Biochemist: A glutamate on this target sits among two arginines and an aspartate from the binder. What are the two proteins?

Structural biologist: An alpha/beta hydrolase from Gammaproteobacteria and a nanobody. Every structure and binding effect here is computed, not measured.

Biochemist: These are the sequences.

Target: MEQFLSHLRLQRFALFGHSMGGSIAIEAAGLLGERVTTLLVSEPNLFAGGGEYSRRIAAQSETAFVADGYAGAAGGGALAVGGLFTKLRPWAVWRAASSLIRGSDTPWFTQLCQLRCQKMLIVGERSLPYADSDLVQAQGIPVGIVPHAGHSMAWENPQGLAQLIASHS

Starting nanobody: EVKLVESGGGLVQPGGSLRLSCAASGSLLGLKSIGWYRQTPGKQRDLVADIRKTGSTRYGDSVKGRFTISRDNTKNTVYLQMNSLKPEDTAVYYCYGFDSSNLLYWGQGTQVTVSS

Predicted complex (target, then binder):
């Protein structure tokens, strides 16, 4: 992450992560500190245990997933930095999924709450009710809605997602 | 910041009618969507109905034909007319909406009880 950002010479930027990429973005915001002005996370994993997708990935060895499993995977996470979207590399996807299954010493929810940057949780309208949104709103973190979309919001309403990210970055 | 305040809940007999109101602290024209979810004990909230700024509506399958959502922009209030009420309609009804910035708001809920 840091080598990529140094190559782009980005000094202060918004960070967006979706799903597993949301957990990655939360950790990255902690490491990058004040360079991250705004963190937006859409339907991220905030607690250990992961979902069915993460379990299917983690059940493979890293070597097998990198060689074959990644090409067949659907619904992987996404990350955007300063308006640049990047597809996560296969080894990063496997390590993120494995980390979700194992968890971390500090839950991503707690890490999100401790960040000092501006923050938003993004939820698709069809994903409502969304239990984690109640938790983050109780901490004063706003929740933004992508209309006419569920978890696959970049496919279901790409314009709505983009407008939400742009207006709150 | 938008505040949503529900009213009109209560006890009603099966087959009866009830009208819920949701008053918004600002103009309804500032909301892209406003409506209701309901929650029975031990279950997740389910969509009951909502109405878009454009006037288009959505209804949950279990309430289609019995419930009607409407809006009064002069009173900044959305109404849910509930007819032919059944015991399974017993729930806490939450007003919800999101504004022109897509920020989500919930009301505190109003109890509807359908019982003999």
């Amino acid at each position: 992450m840091e080598q990529f950002l140094s190559h782009l010479r980005l000094q202060r930027f918004a960070l967006f992560g979706h799903s597993m990429g949301g957990s990655i973005a939360i950790e990255a915001a902690g490491l990058l500190g004040e360079r991250v002005t705004t963190l937006l996370v859409s339907e991220p994993n905030l607690f250990a245990g992961g979902g069915e997708y993460s379990r299917r990935i983690a059940a493979q060895s890293e070597t097998a997933f990198v060689a074959d499993g990644y090409a067949g995977a659907a619904g992987g996470g996404a990350l955007a930095v300063g308006g640049l979207f990047t597809k996560l590399r296969p080894w990063a996807v496997w390590r993120a999924a494995s980390s979700l299954i194992r968890g971390s010493d500090t839950p991503w929810f707690t890490q999100l709450c401790q960040l000092r940057c501006q923050k938003m949780l993004i939820v698709g309208e069809r994903s409502l009710p969304y239990a984690d949104s109640d938790l983050v709103q109780a901490q004063g973190i706003p929740v933004g809605i992508v209309p006419h979309a569920g978890h696959s919001m970049a496919w279901e309403n790409p314009q709505g997602l983009a407008q939400l990210i742009a207006s709150h970055s | 910041e938008v505040k949503l305040v529900e009213s009109g809940g209560g006890l009603v007999q099966p087959g009866g009618s009830l009208r819920l109101s949701c008053a918004a602290s600002g103009s309804l024209l500032g909301l892209k969507s406003i409506g209701w979810y309901r929650q029975t004990p031990g279950k997740q909230r389910d969509l009951v109905a909502d109405i878009r700024k454009t006037g288009s509506t959505r209804y949950g399958d279990s309430v289609k034909g019995r419930f009607t959502i409407s809006r009064d922009n002069t009173k900044n209030t959305v109404y849910l007319q509930m007819n032919s009420l059944k015991p399974e309609d017993t729930a806490v009804y939450y007003c919800y909406g999101f504004d022109s910035s897509n920020l989500l708001y919930w009301g505190q809920g109003t109890q509807v009880t359908v019982s003999s």

Structural biologist: Numbering is sequential, not an antibody scheme, and every residue we name from 120 upward is the target's. The glutamate is Glu125, which forms salt bridges with CDR2's Arg52 and Arg58, close to Asp50. CDR3 pairs its backbone with the strand carrying Val143 and Ile145.

Biochemist: The first trial combines R52Y and N102L. What happens?

Structural biologist: Predicted affinity increases, making this the working design. Tyr52 trades the salt bridge for a hydrogen bond to Glu125, packing against it and His148. Leu102 loses asparagine's side-chain hydrogen bond to Ile145 but keeps the backbone pairing and lies against Pro147, Gly160, Gln163 and Leu164. Broader packing at either position may explain the gain.

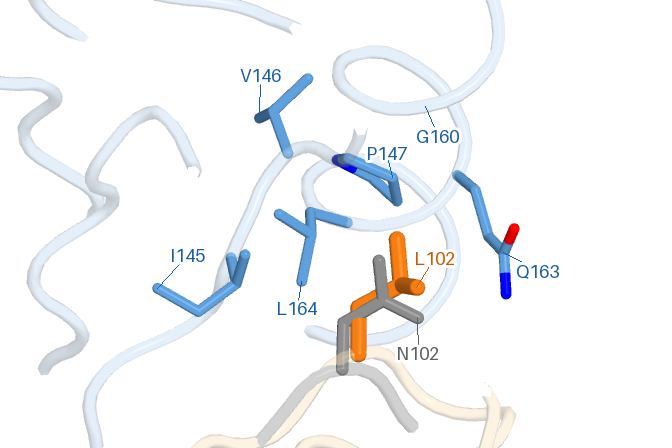
N102L, old side chain gray and new orange, with target residues including Ile145, Pro147 and Leu164 in blue. Each close-up shows one of several predicted models, with close polar atoms joined by dashes; some don't hold up in repeat predictions, and the text doesn't count them.

Biochemist: What about S33N with L102R?

Structural biologist: The modelled interaction gets much weaker, and no reliable binding arrangement emerges. Ser33 in CDR1 only grazes Glu125, so I suspect the long, charged arginine suits leucine's largely nonpolar patch poorly.

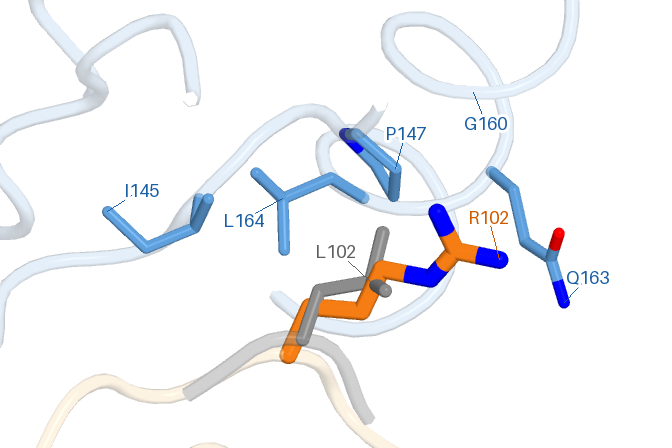
L102R near Ile145, Pro147, Gly160 and Leu164.

Biochemist: And R58V with S101V?

Structural biologist: Predicted affinity decreases sharply, leaving the nanobody's placement uncertain. Ser101 hardly contacts the target, whereas valine at 58 cannot replace the salt bridge to Glu125. That loss is the likelier cause.

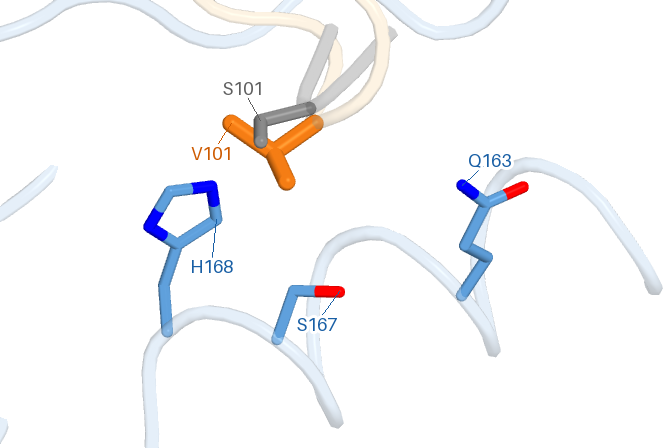
S101V near Gln163, Ser167 and His168.

Biochemist: How do K32A and S100T fare?

Structural biologist: They are predicted to improve binding, and both carry forward. Position 32 in CDR1 has no lasting target contact either way, and Thr100 keeps serine's backbone hydrogen bond to Gln163. The contacts don't explain the gain.

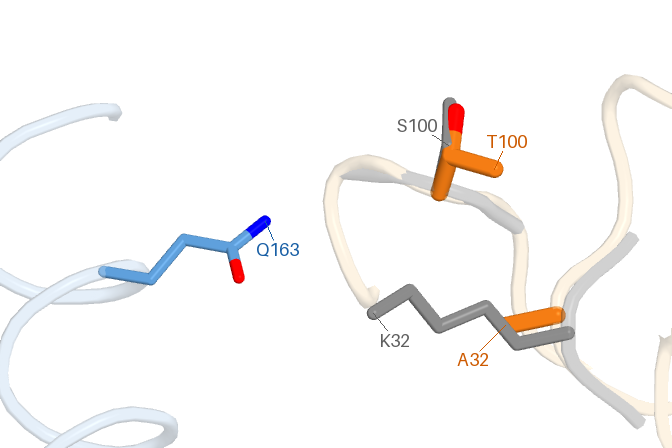
S100T and K32A, with the target's Gln163.

Biochemist: What do F98L and L104I do in CDR3?

Structural biologist: They are predicted to impair binding severely, with no trustworthy complex. Phe98 normally rests on Glu125, Ile145 and Pro147. Leu104 packs against Val143 and Ile145 while its backbone hydrogen-bonds to Gln137 and Val143. Both replacements are hydrophobic, so losing the ring or moving the branch point may spoil the fit.

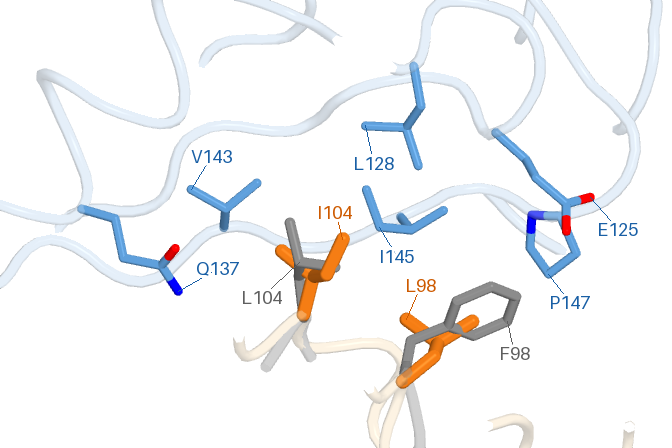
L104I and F98L near Glu125, Val143, Ile145 and Pro147.

Biochemist: And T57I alone?

Structural biologist: Predicted affinity is essentially unchanged, so Thr57 stays. Neither side chain at this CDR2 position engages the target consistently.

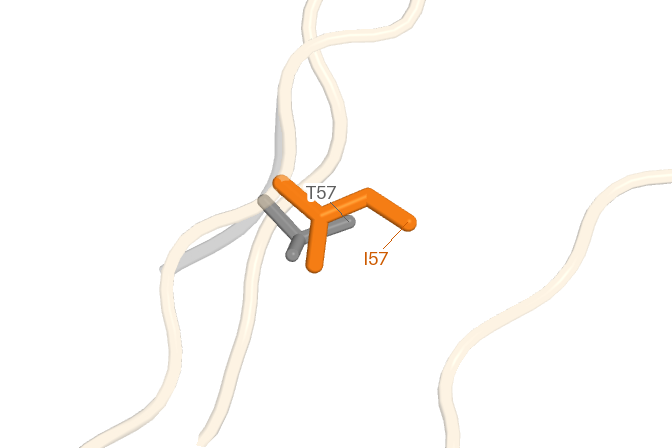
T57I, with no target residue close enough to draw.

Biochemist: What comes of Y52E with L102F?

Structural biologist: A much weaker modelled interaction. Phe102 keeps the backbone pairing and much of leucine's packing. Glu52, however, replaces tyrosine's hydrogen bond and packing with a negative charge beside Glu125, already close to Asp50. Repulsion is the plausible explanation.

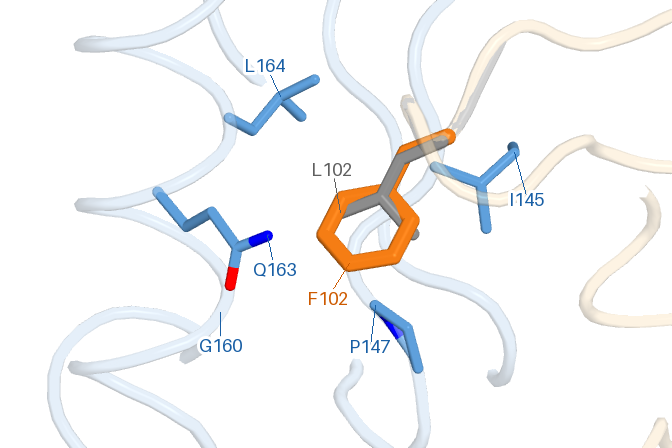
L102F near Ile145, Pro147, Gly160 and Leu164.

Biochemist: Next, G30N with L102Q?

Structural biologist: The modelled interaction gets stronger, and this becomes the working design. Position 30 in CDR1 makes no steady contact before or after. Gln102 gives up some packing but keeps Leu164 and the backbone pairing, and its amide hydrogen-bonds to the backbone of Ile145 and Gly160. Satisfying those polar groups may be what helps. Meanwhile, Ser101 gains a backbone hydrogen bond to His168, and Thr100 loses its bond to Gln163.

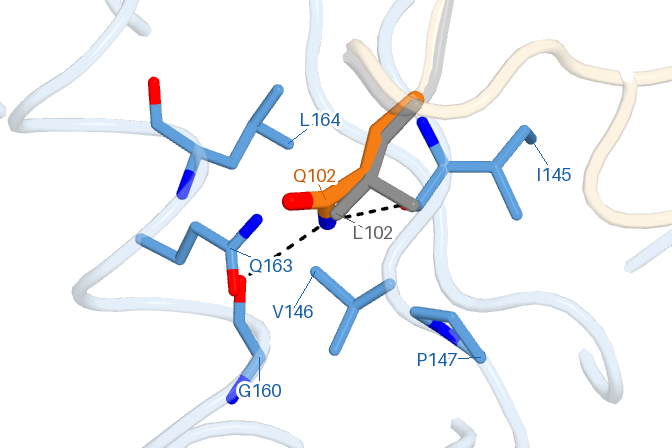
L102Q near Ile145, Gly160, Gln163 and Leu164.

Biochemist: Then Q102Y with L103M?

Structural biologist: Predicted affinity decreases steeply. Tyr102 packs more widely and hydrogen-bonds to Gln163, while Met103 extends leucine's His168 contact to Met120 and Pro142. But glutamine's side-chain hydrogen bonds disappear, as does Ser101's bond to His168. The extra packing apparently cannot compensate.

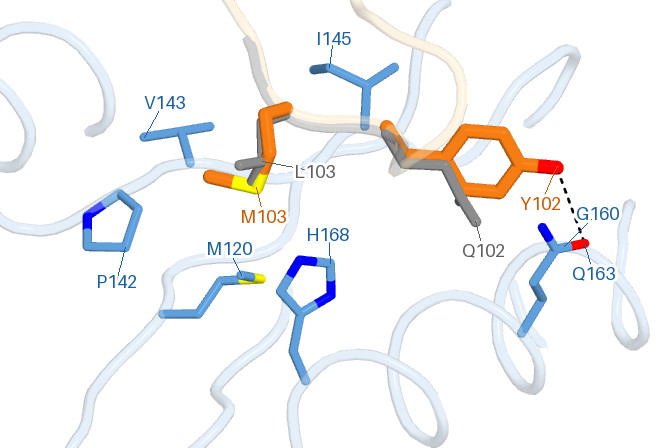
Q102Y and L103M near Met120, Ile145, Gly160 and His168.

Biochemist: How about Y96F and T100K?

Structural biologist: The pair is predicted to impair binding greatly. Without its hydroxyl, residue 96 loses faint contacts with Glu125 and Leu128. Lys100, like threonine, just brushes Gln163, and the framework's Arg45 even gains a salt bridge to Asp134. These changes don't account for such a drop.

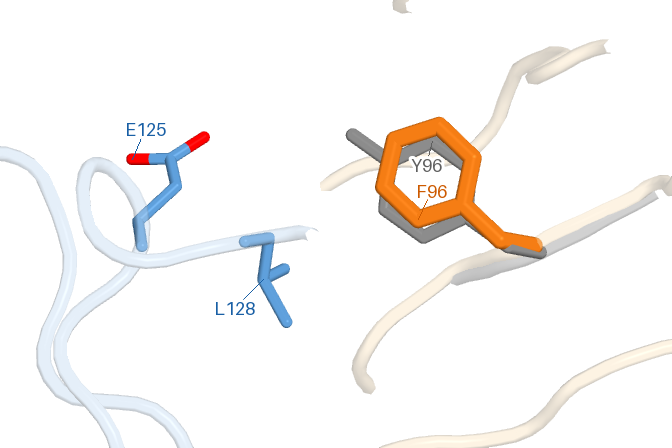
Y96F near Glu125 and Leu128.

Biochemist: What does Q102W with L104Y give?

Structural biologist: A large decrease in predicted affinity, with no dependable placement. Both positions pair with the target strand through their backbones, and bulky rings could crowd it. Tryptophan also lacks glutamine's amide.

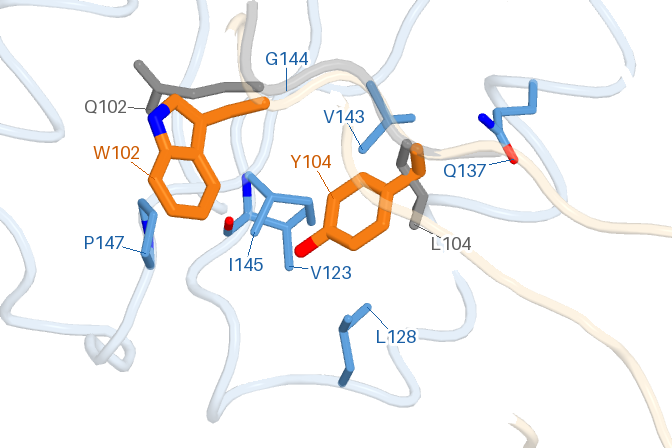
Q102W and L104Y laid onto the earlier design's pose, near Gln137, Val143 and Ile145.

Biochemist: And L104M by itself?

Structural biologist: The modelled interaction holds about level, so Leu104 remains. Flexible, nonpolar methionine preserves both backbone hydrogen bonds and the packing on Val143 and Ile145.

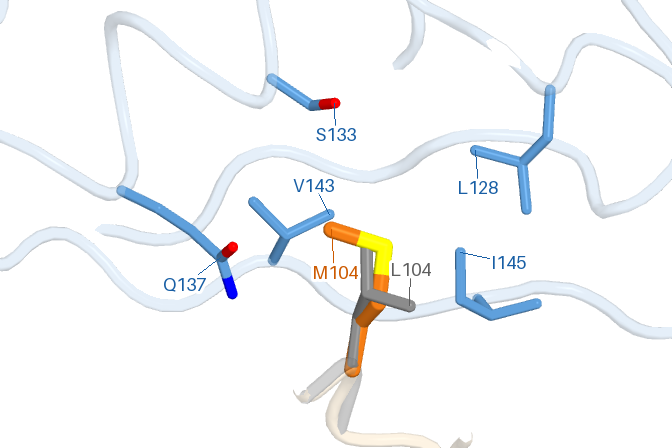
L104M near Gln137, Val143 and Ile145.

Biochemist: What about S101N?

Structural biologist: Predicted binding barely moves, and Ser101 is kept. The backbone hydrogen bond to His168 survives, and asparagine adds no contact.

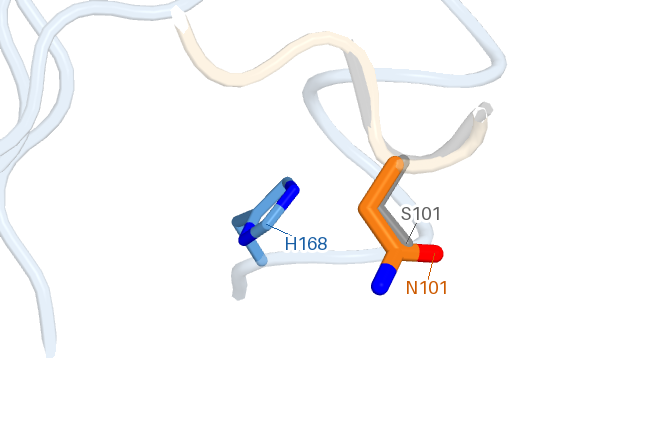
S101N beside His168.

Biochemist: And L31W, in CDR1?

Structural biologist: Predicted affinity increases, so Trp31 joins the working design. Neither leucine nor tryptophan touches the target steadily. An effect on loop shape is conceivable, but the contacts offer no explanation.

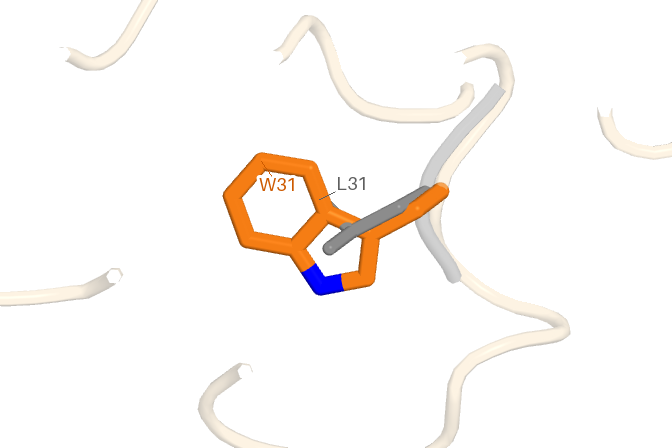
L31W, with no target residue close enough to draw.

Biochemist: What does F98N do?

Structural biologist: The modelled interaction gets far weaker. Asparagine still touches Ile145 but loses Glu125 and Pro147. This lone mutation suggests that the broad ring is needed to span all three.

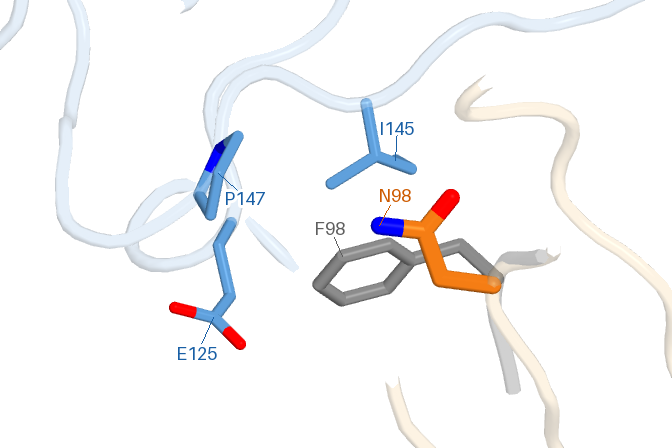
F98N near Glu125, Ile145 and Pro147.

Biochemist: Which design is best overall?

Structural biologist: The working design carrying G30N, L31W, K32A, R52Y, S100T and glutamine at 102. It is predicted to bind far better than the start, with a confidently modelled interface.

Final nanobody: EVKLVESGGGLVQPGGSLRLSCAASGSLLNWASIGWYRQTPGKQRDLVADIYKTGSTRYGDSVKGRFTISRDNTKNTVYLQMNSLKPEDTAVYYCYGFDTSQLLYWGQGTQVTVSS

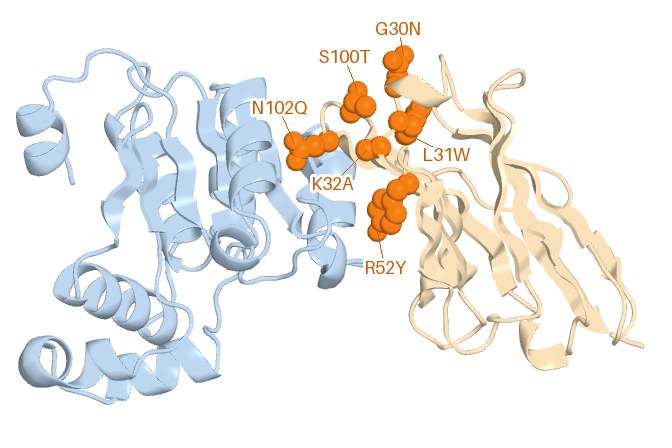
The final complex, target pale blue and nanobody pale orange, with side chains that differ from the start as orange spheres.

Biochemist: So what does this target want from a binder?

Structural biologist: Around Glu125, the predictions favor a hydrogen-bonding ring at 52, a positive charge at 58 and Phe98 reaching across to Ile145 and Pro147. Along the strand, they favor backbone pairing from 102 and 104. Glutamine suits 102, where it reaches the backbone of Ile145, Gly160 and Leu164; leucine or methionine suits 104, with Leu103 resting on His168. Tryptophan at 31 helps for reasons unknown.

The clearest thing to avoid is a small polar residue at 98. The predictions also disfavor an acid at 52, losing Arg58, arginine or aromatics at 102, and isoleucine or tyrosine at 104, though each appears only alongside another mutation and so cannot be blamed alone.